# Side-chain swaps in a minibinder against a DUF3052 protein

The target is a bacterial DUF3052 domain-containing protein.

Target sequence: MDAQNRTGKQTDDEDQGSDPLVGLMRKLGLREDQIVVEYGDDEDVEPGVREAAAEAVGSPVEGESYDGVVDVVLLWWRDGEGDLADELMDTLTTLEEGGSIVLLTPGAGREDRVPAADVQDACTTCSMVASGAVNLGGWIGQRLVGRK

Starting binder sequence: QDENERFQRRLHRRILSLIRMKRKIRKAFRKSENPEDRRFLQRLLRILRIIIIILMIILAIHIRQNQ

Structure prediction before any mutation:
């Protein structure tokens, strides 16, 4: 019997309990050394997502004034903000080839929830494919990637 | 060659600046309660879409012609 009894609470010496949000960011495709920018930030966003994204990639998430090309865009979008396809096309101008958009939309129970058909239509218009929806507190995250 | 790359970077930055302005207008549109203001903001968003598309086409043509 070895001395490792690691089924309980973990110390912060080793992050073996892992932050659930960081794990969700990795499921959405965030990896070490990627450059991430965030659009659509407001008071209603899910707390801790920006910090979890930063931890997942190992650098701070950039704000809307960032002029460079990025690997991932965190895009907070609510129903009533206008044409999602138009926003996706604009967002593609800041993505590196092979980059992705993490679309963040309000979850069930919010009036500004985005219908799934609207996301699908916008993806079709922009030649993108959505994969893997995850719950992020009161929000839903989906990874959008370009179709060849 | 260097002059072409500088033009392309400057044009790309102008496009990004317009996109940022469009995002600010979109946020104002979401928060607006006045129907006349909402219609005005929608018109601005449509105009910016057209301008950005034109600038993107110009940039794409310039890149292709100077490869």

All structures and changes in binding described here are computed predictions, not measurements.

## The binder's first helix

Binding after R13K is predicted to be about the same as for the starting design. The binder's Arg13 only grazes Asp67, in a target loop, and lysine does likewise. The swap keeps the positive charge at a marginal contact, which may be why it matters so little. The starting design remains the parent, meaning the best design so far, from which the next variant is made.

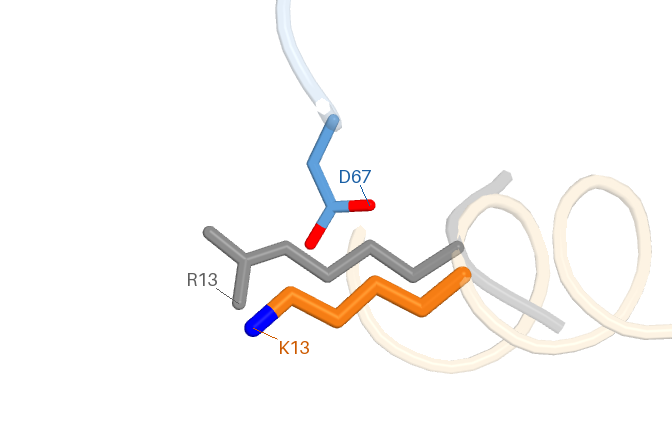
R13K beside target Asp67, with the old side chain in gray, the new one in orange and the target's residues in blue. Only one of the repeated predictions is pictured each time, with dashes for its possible hydrogen bonds; the text counts only contacts that most of the models share.

Introduced into the binder, F29W lowers the predicted affinity. Phe29 lies just within reach of target Gly80 and Glu81. The larger tryptophan settles against them, and binder Leu16 gains contact with target Thr93. These added contacts do not explain the decline, but they show that more contact need not make a better design. Phe29 stays.

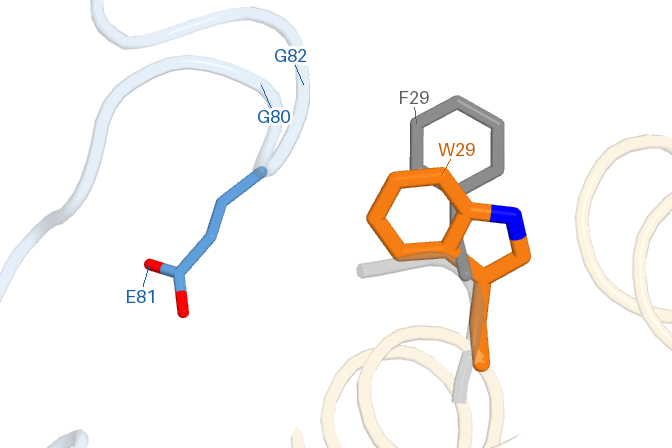
F29W next to target Gly80, Glu81 and Gly82.

Against the target, the R23M variant is predicted to perform far worse than the parent. The binder's Arg23 rests against target Tyr39 and Glu87, forms a salt bridge with Glu87 and hydrogen-bonds to Thr91. The methionine variant cannot be placed reliably on the target, so its contacts are unknown. Methionine is long and flexible but uncharged, which suggests that arginine's polar tip is what the site misses.

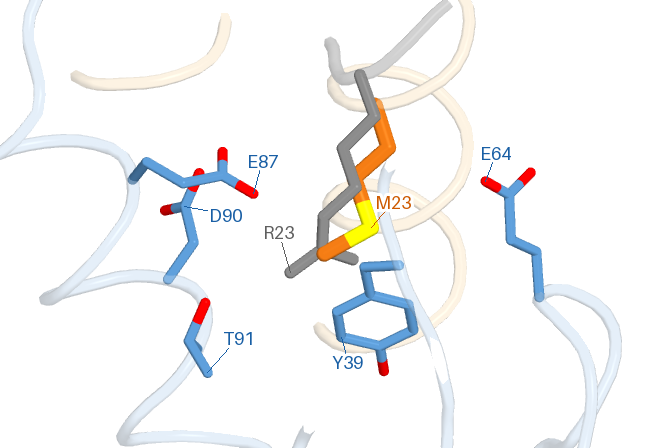
R23M with target Tyr39, Glu64, Glu87, Asp90 and Thr91.

R23G is likewise expected to weaken the complex greatly. Glycine has no side chain, and nothing persists of the arginine's contacts with target Tyr39, Glu87 and Thr91. Binder Leu16 picks up a contact with target Thr94, evidently too little to compensate. Glycine may also loosen the helix, but loss of the charged, hydrogen-bonding group would account for the methionine result as well. Neither swap is kept.

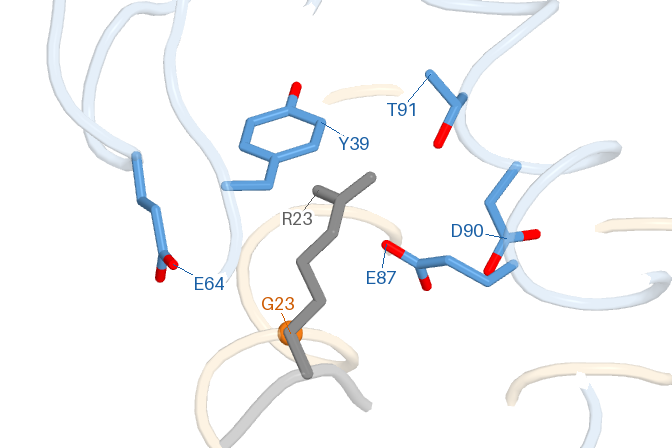
R23G among target residues including Tyr39, Glu87 and Thr91.

## Facing the target's acidic helix and loops

Computed binding after R49F is weaker. From the binder's second helix, Arg49 makes salt bridges with target Asp83 and Asp86 and lies against the latter. Phenylalanine still touches Asp86 but cannot pair with a carboxylate, and binder Arg26 loses its packing against target Glu81. This acidic patch appears to want charge as well as bulk, and the parent keeps Arg49.

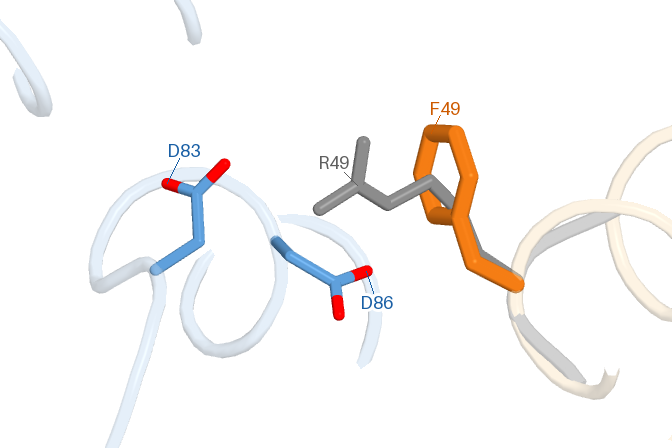
R49F opposite target Asp83 and Asp86.

Placed in the first helix, L16I compromises the modelled affinity. Leu16 leans on target Asp67, whereas isoleucine only brushes target Thr93, and binder Met56 loses its own contact with that threonine. Leucine and isoleucine are the same size, but isoleucine branches nearer the backbone. That difference in shape may disturb how the binder seats itself, and the swap is dropped.

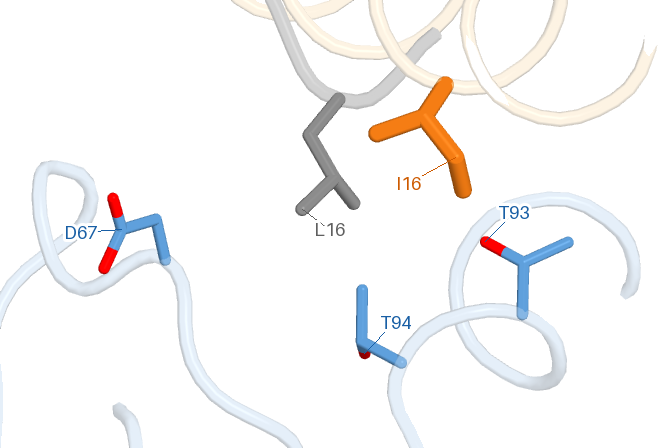
L16I with target Asp67, Thr93 and Thr94.

The K22D variant fares far worse than the parent in the prediction. The binder's Lys22 forms salt bridges with Asp86 and Asp90, a turn apart on a target helix. With aspartate in its place, no dependable bound arrangement emerges. The likely cause is charge reversal, since a carboxylate here would repel the very residues that the lysine attracts. Lys22 is retained.

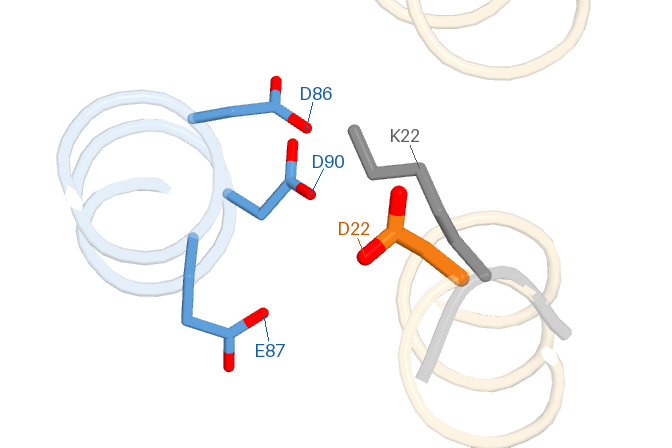
K22D laid onto the parent's pose, near target Asp86, Glu87 and Asp90.

Note that R30K is expected to weaken the complex. The binder's Arg30 forms salt bridges with target Asp42 and Glu81, and lies against Glu81 and the similarly charged Arg78. Lysine keeps the bridges and remains near target Arg78, but no longer packs against it. Elsewhere, binder Arg23 gains a hydrogen bond to target Tyr39, while binder Lys31 loses its bridge to Asp42. Charge alone seems insufficient here, perhaps because arginine's flat guanidinium group fits these loops better. The parent is unchanged.

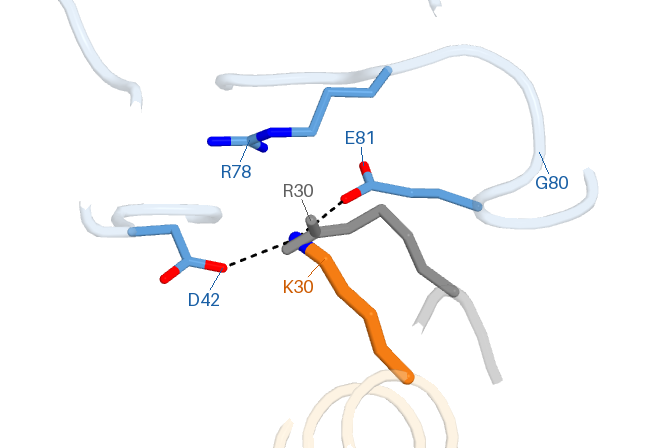
R30K amid target Asp42, Arg78, Gly80 and Glu81.

Predicted binding after R23Y is far weaker. Tyrosine preserves the packing against target Tyr39 and Glu87, reaches Leu75 and hydrogen-bonds to Glu87. However, it gives up arginine's salt bridge to Glu87 and hydrogen bond to Thr91.

The neighbors shift too. Binder Lys22 trades target Asp86 for Glu87, binder Arg26 loses its bridge to Asp86, and binder Arg30 stops packing against target Glu81. New contacts from binder Leu16 to target Thr94 and from binder Arg20 to target Glu64 do not make up the difference. Together with methionine and glycine, tyrosine points to a need for the charged tip of Arg23, which stays.

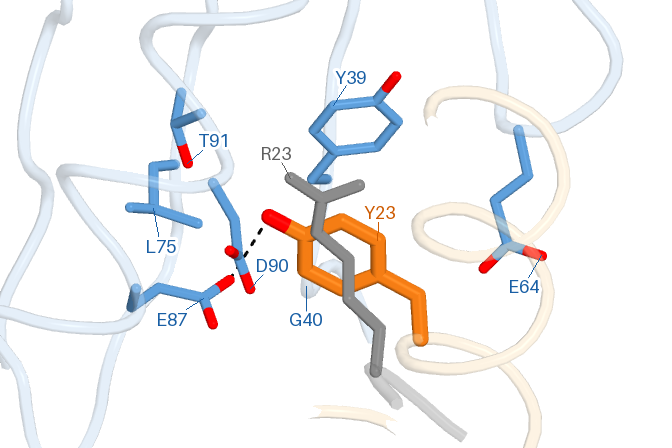
R23Y surrounded by target residues including Tyr39, Leu75, Glu87 and Thr91.

Introducing K27G reduces the computed affinity. The salt bridge from binder Lys27 to target Asp42 disappears, and glycine makes no lasting contact. The binder also loses the bridges from Lys31 to target Asp42 and from Arg49 to target Asp86, along with the packing of Arg26 against target Glu81, although its Leu16 now meets target Thr93. Losing the lysine seems to unsettle the wider charged network, and the swap is discarded.

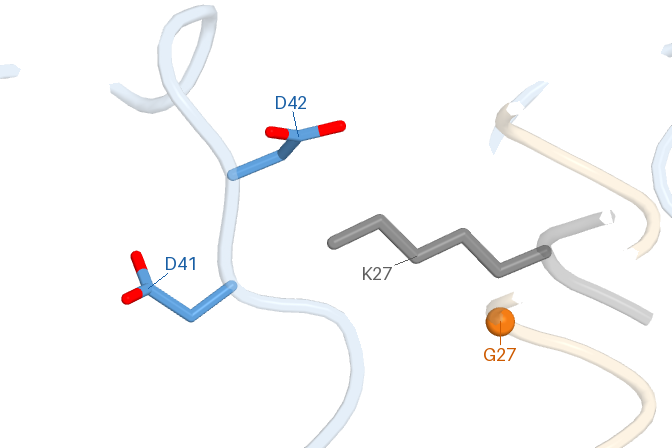
K27G beside target Asp41 and Asp42.

## The binder's second helix

Against the target, the I52P variant is predicted to perform on par with the parent. Isoleucine and proline each just skim target Asp90. Around them, binder Lys22 gains packing against Asp90, and binder Arg26 gains a bridge to it while moving its packing from target Glu81 to Asp86. Binder Arg49 loses its hold on Asp86. These gains and losses may cancel. Proline usually strains a helix, so the tolerance should not be generalized, and the swap is not carried forward.

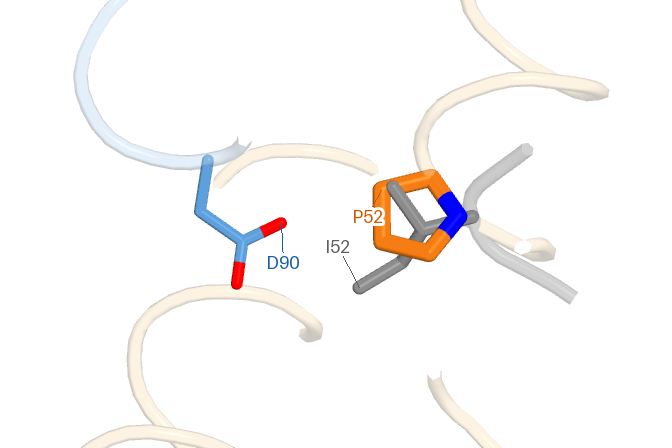
I52P near target Asp90.

L45I is expected to strengthen the complex with the target. Neither leucine nor isoleucine at this binder position keeps a steady hold on any target residue, so direct contacts do not explain the gain. An effect on how the binder's helices fit together is possible but unproven. This variant becomes the parent, and Ile45 is carried forward.

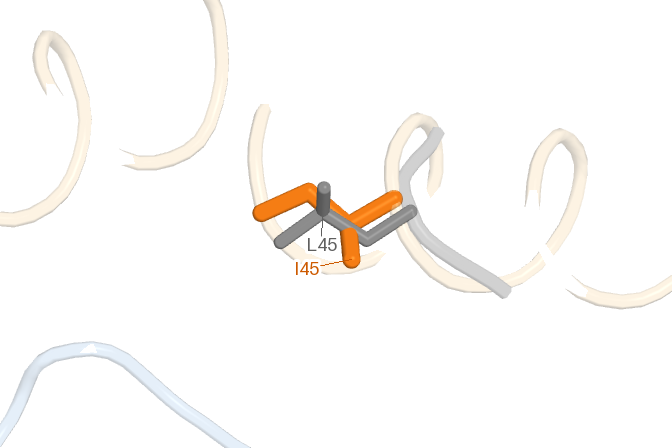
L45I, with no target residue close enough to be drawn.

## The central face of the first helix

Binding after R20H is modelled as weaker than for the new parent. The binder's Arg20 forms a salt bridge with target Asp67, while histidine instead rests against Glu64 in the same loop. Being shorter and mostly neutral at physiological pH, histidine probably cannot replace that ion pair. Arg20 remains.

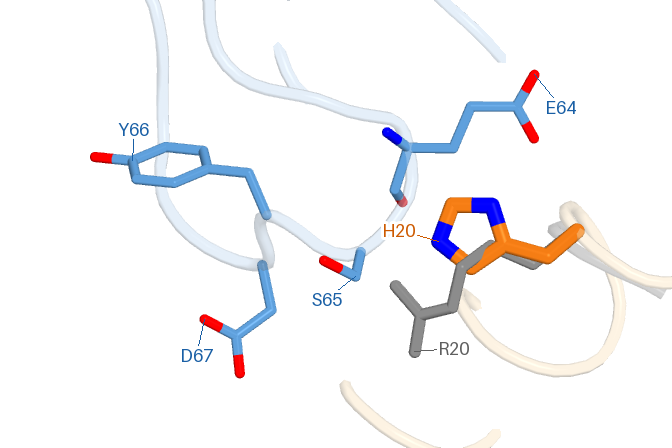
R20H alongside target Glu64, Ser65, Tyr66 and Asp67.

Built into the binder, K27H gives a poorer predicted affinity. In the current parent, Lys27 makes only glancing contact with target Asp41 and Asp42, and histidine just reaches Asp42. So small a change in contacts explains little. Since glycine also does worse here, a reasonable inference is that positive charge near this acidic loop helps even without a fixed salt bridge. Lys27 is kept.

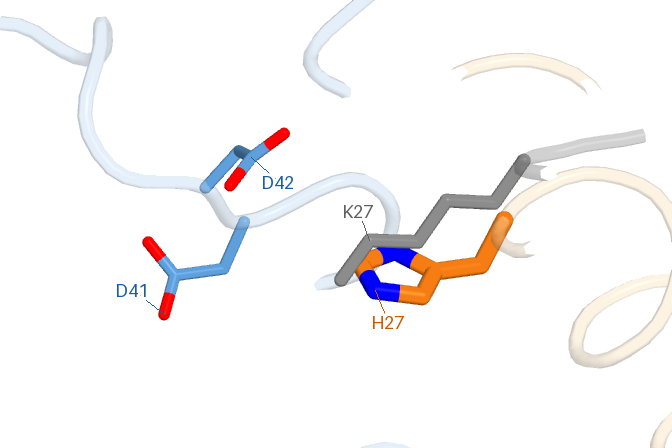
K27H next to target Asp41 and Asp42.

The I19H variant is computed to perform far worse than the parent. The binder's Ile19 sits against target Asp90. Histidine keeps that contact and adds a hydrogen bond to target Thr93. Binder Arg20 and Arg23 gain packing against target Glu64, while binder Arg26 loses it against target Glu81. These changes do not obviously account for so large a drop. A polar ring may fit this spot poorly, or cost more to strip of water than its hydrogen bond repays. Ile19 stays.

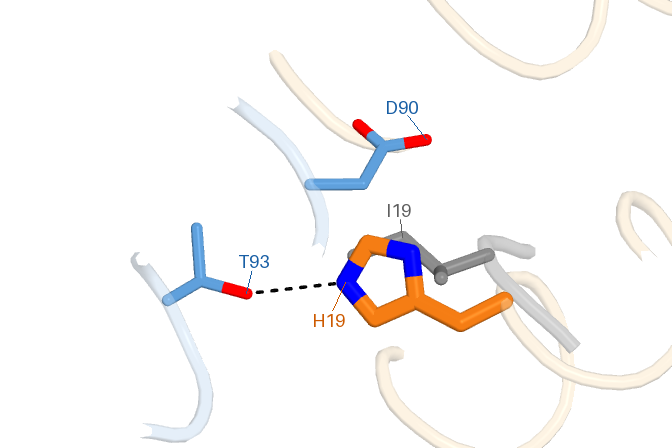
I19H facing target Asp90 and Thr93.

Note that K31H is expected to strengthen the complex. The binder's Lys31 forms a salt bridge with target Asp42, whereas histidine hydrogen-bonds to that aspartate and packs against it. The compact ring may make a better-defined contact than the flexible lysine, while neighboring binder Arg30 still offers Asp42 a positive partner. This variant becomes the parent, carrying both Ile45 and His31.

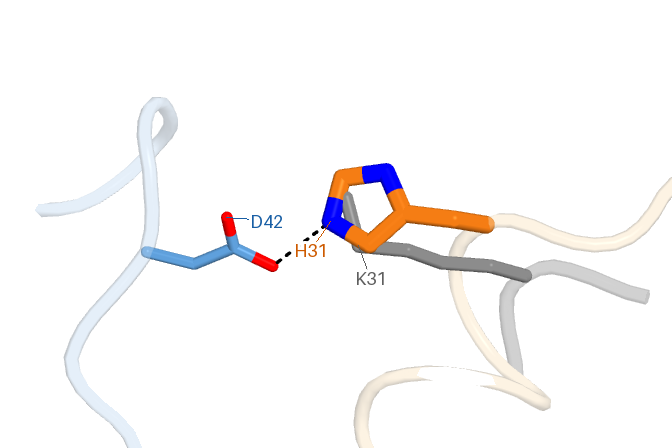
K31H beside target Asp42.

Binding after R30H is predicted to be much weaker. In this parent, Arg30 lies against target Asp42, Arg78 and Glu81 and forms salt bridges with the acids. Histidine retains only the packing against Glu81, and a new hydrogen bond from binder Lys27 to the backbone of target Asp41 does not compensate. Taken with the lysine variant, this suggests that both the charge and the shape of arginine matter. The swap is dropped.

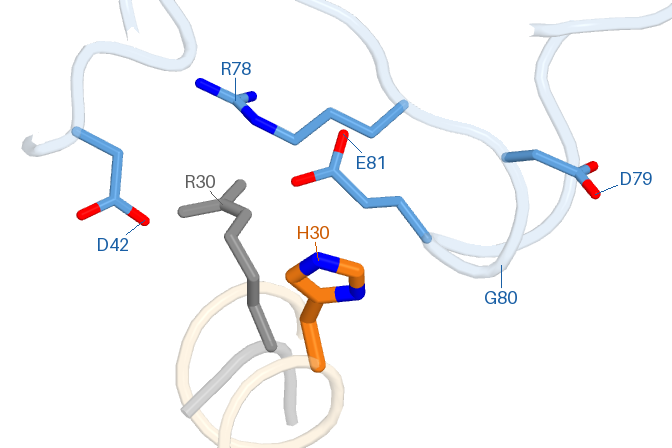
R30H with target Asp42 and the stretch from Arg78 to Glu81.

## Outlying positions on the second helix

Introduced into the binder, R64A leaves the predicted affinity about where it was. The binder's Arg64 has no persistent contact with the target, and neither does alanine. Positive charge therefore seems to count mainly where it faces the target's acids. With no gain, the swap is not adopted.

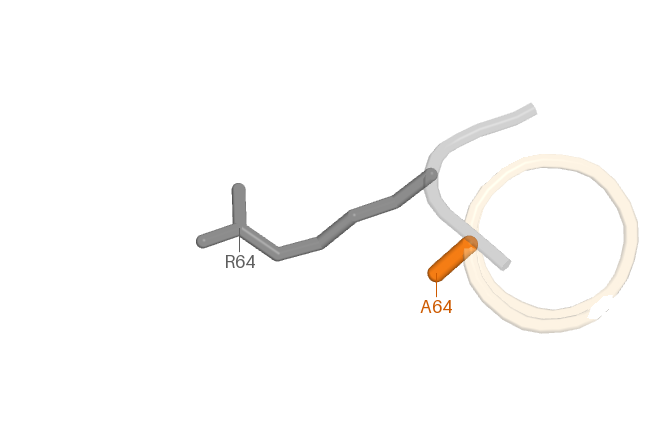
R64A, with no target residue near enough to appear.

Against the target, the Q42F variant is predicted to do about as well as the parent. The binder's Gln42 scarcely reaches target Gly80, while phenylalanine lies against target Glu81 and Gly82. As with tryptophan at binder position 29, extra aromatic contact with this loop brings no advantage, perhaps because the loop offers little hydrophobic surface. Gln42 stays.

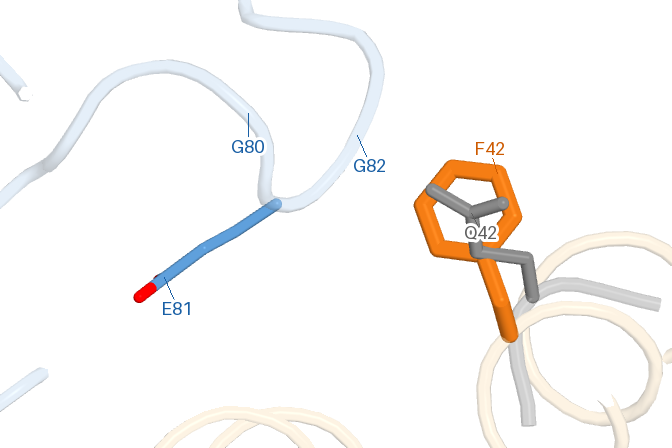
Q42F near target Gly80, Glu81 and Gly82.

## The interface as a whole

The best design overall carries L45I and K31H. It is predicted to bind far better than the starting design, and its interface is modelled with confidence.

Final binder sequence: QDENERFQRRLHRRILSLIRMKRKIRKAFRHSENPEDRRFLQRLIRILRIIIIILMIILAIHIRQNQ

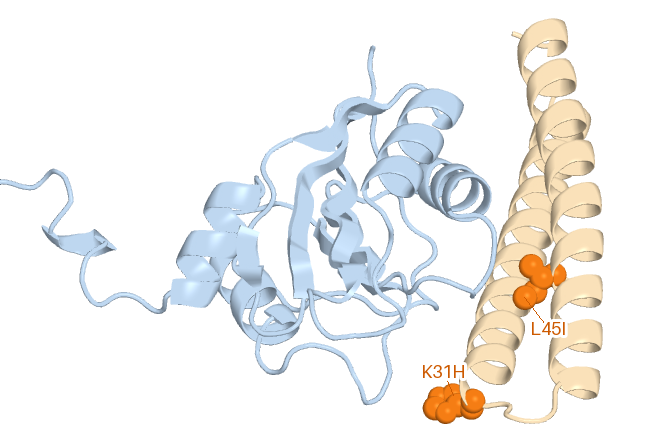
The whole final complex, with the target in pale blue, the binder in pale orange and the changed side chains, Ile45 and His31, as orange spheres.

The predictions favor a binder that meets this acidic surface with well-placed positive side chains. The strongest cases are binder Arg23, against target Tyr39, Glu87 and Thr91; binder Lys22, bridging target Asp86 and Asp90; and binder Arg30, spanning target Asp42 and Glu81. Arginine is also preferred at binder position 20, opposite target Asp67, and at 49, opposite target Asp83 and Asp86, as is lysine at 27. Binder Arg26 touches target Trp77 and Glu81 and pairs with Asp86 and Glu87, although no variant tests it directly.

Other binder positions favor uncharged side chains. Histidine at 31 does better than lysine against target Asp42, and isoleucine at 19 does far better than histidine against target Asp90. Leucine is preferred to isoleucine at 16, while the reverse holds at 45, away from direct contact. Binder Phe29 and Met56 complete the packing against target Glu81 and Thr93, respectively.

The predictions argue against an acid at binder position 22, against neutral replacements at 20, 23, 27, 30 and 49, and against even lysine at 30. They also give no reason to add aromatic bulk beside the target's loop around Gly80, where extra contact brings no predicted gain in binding.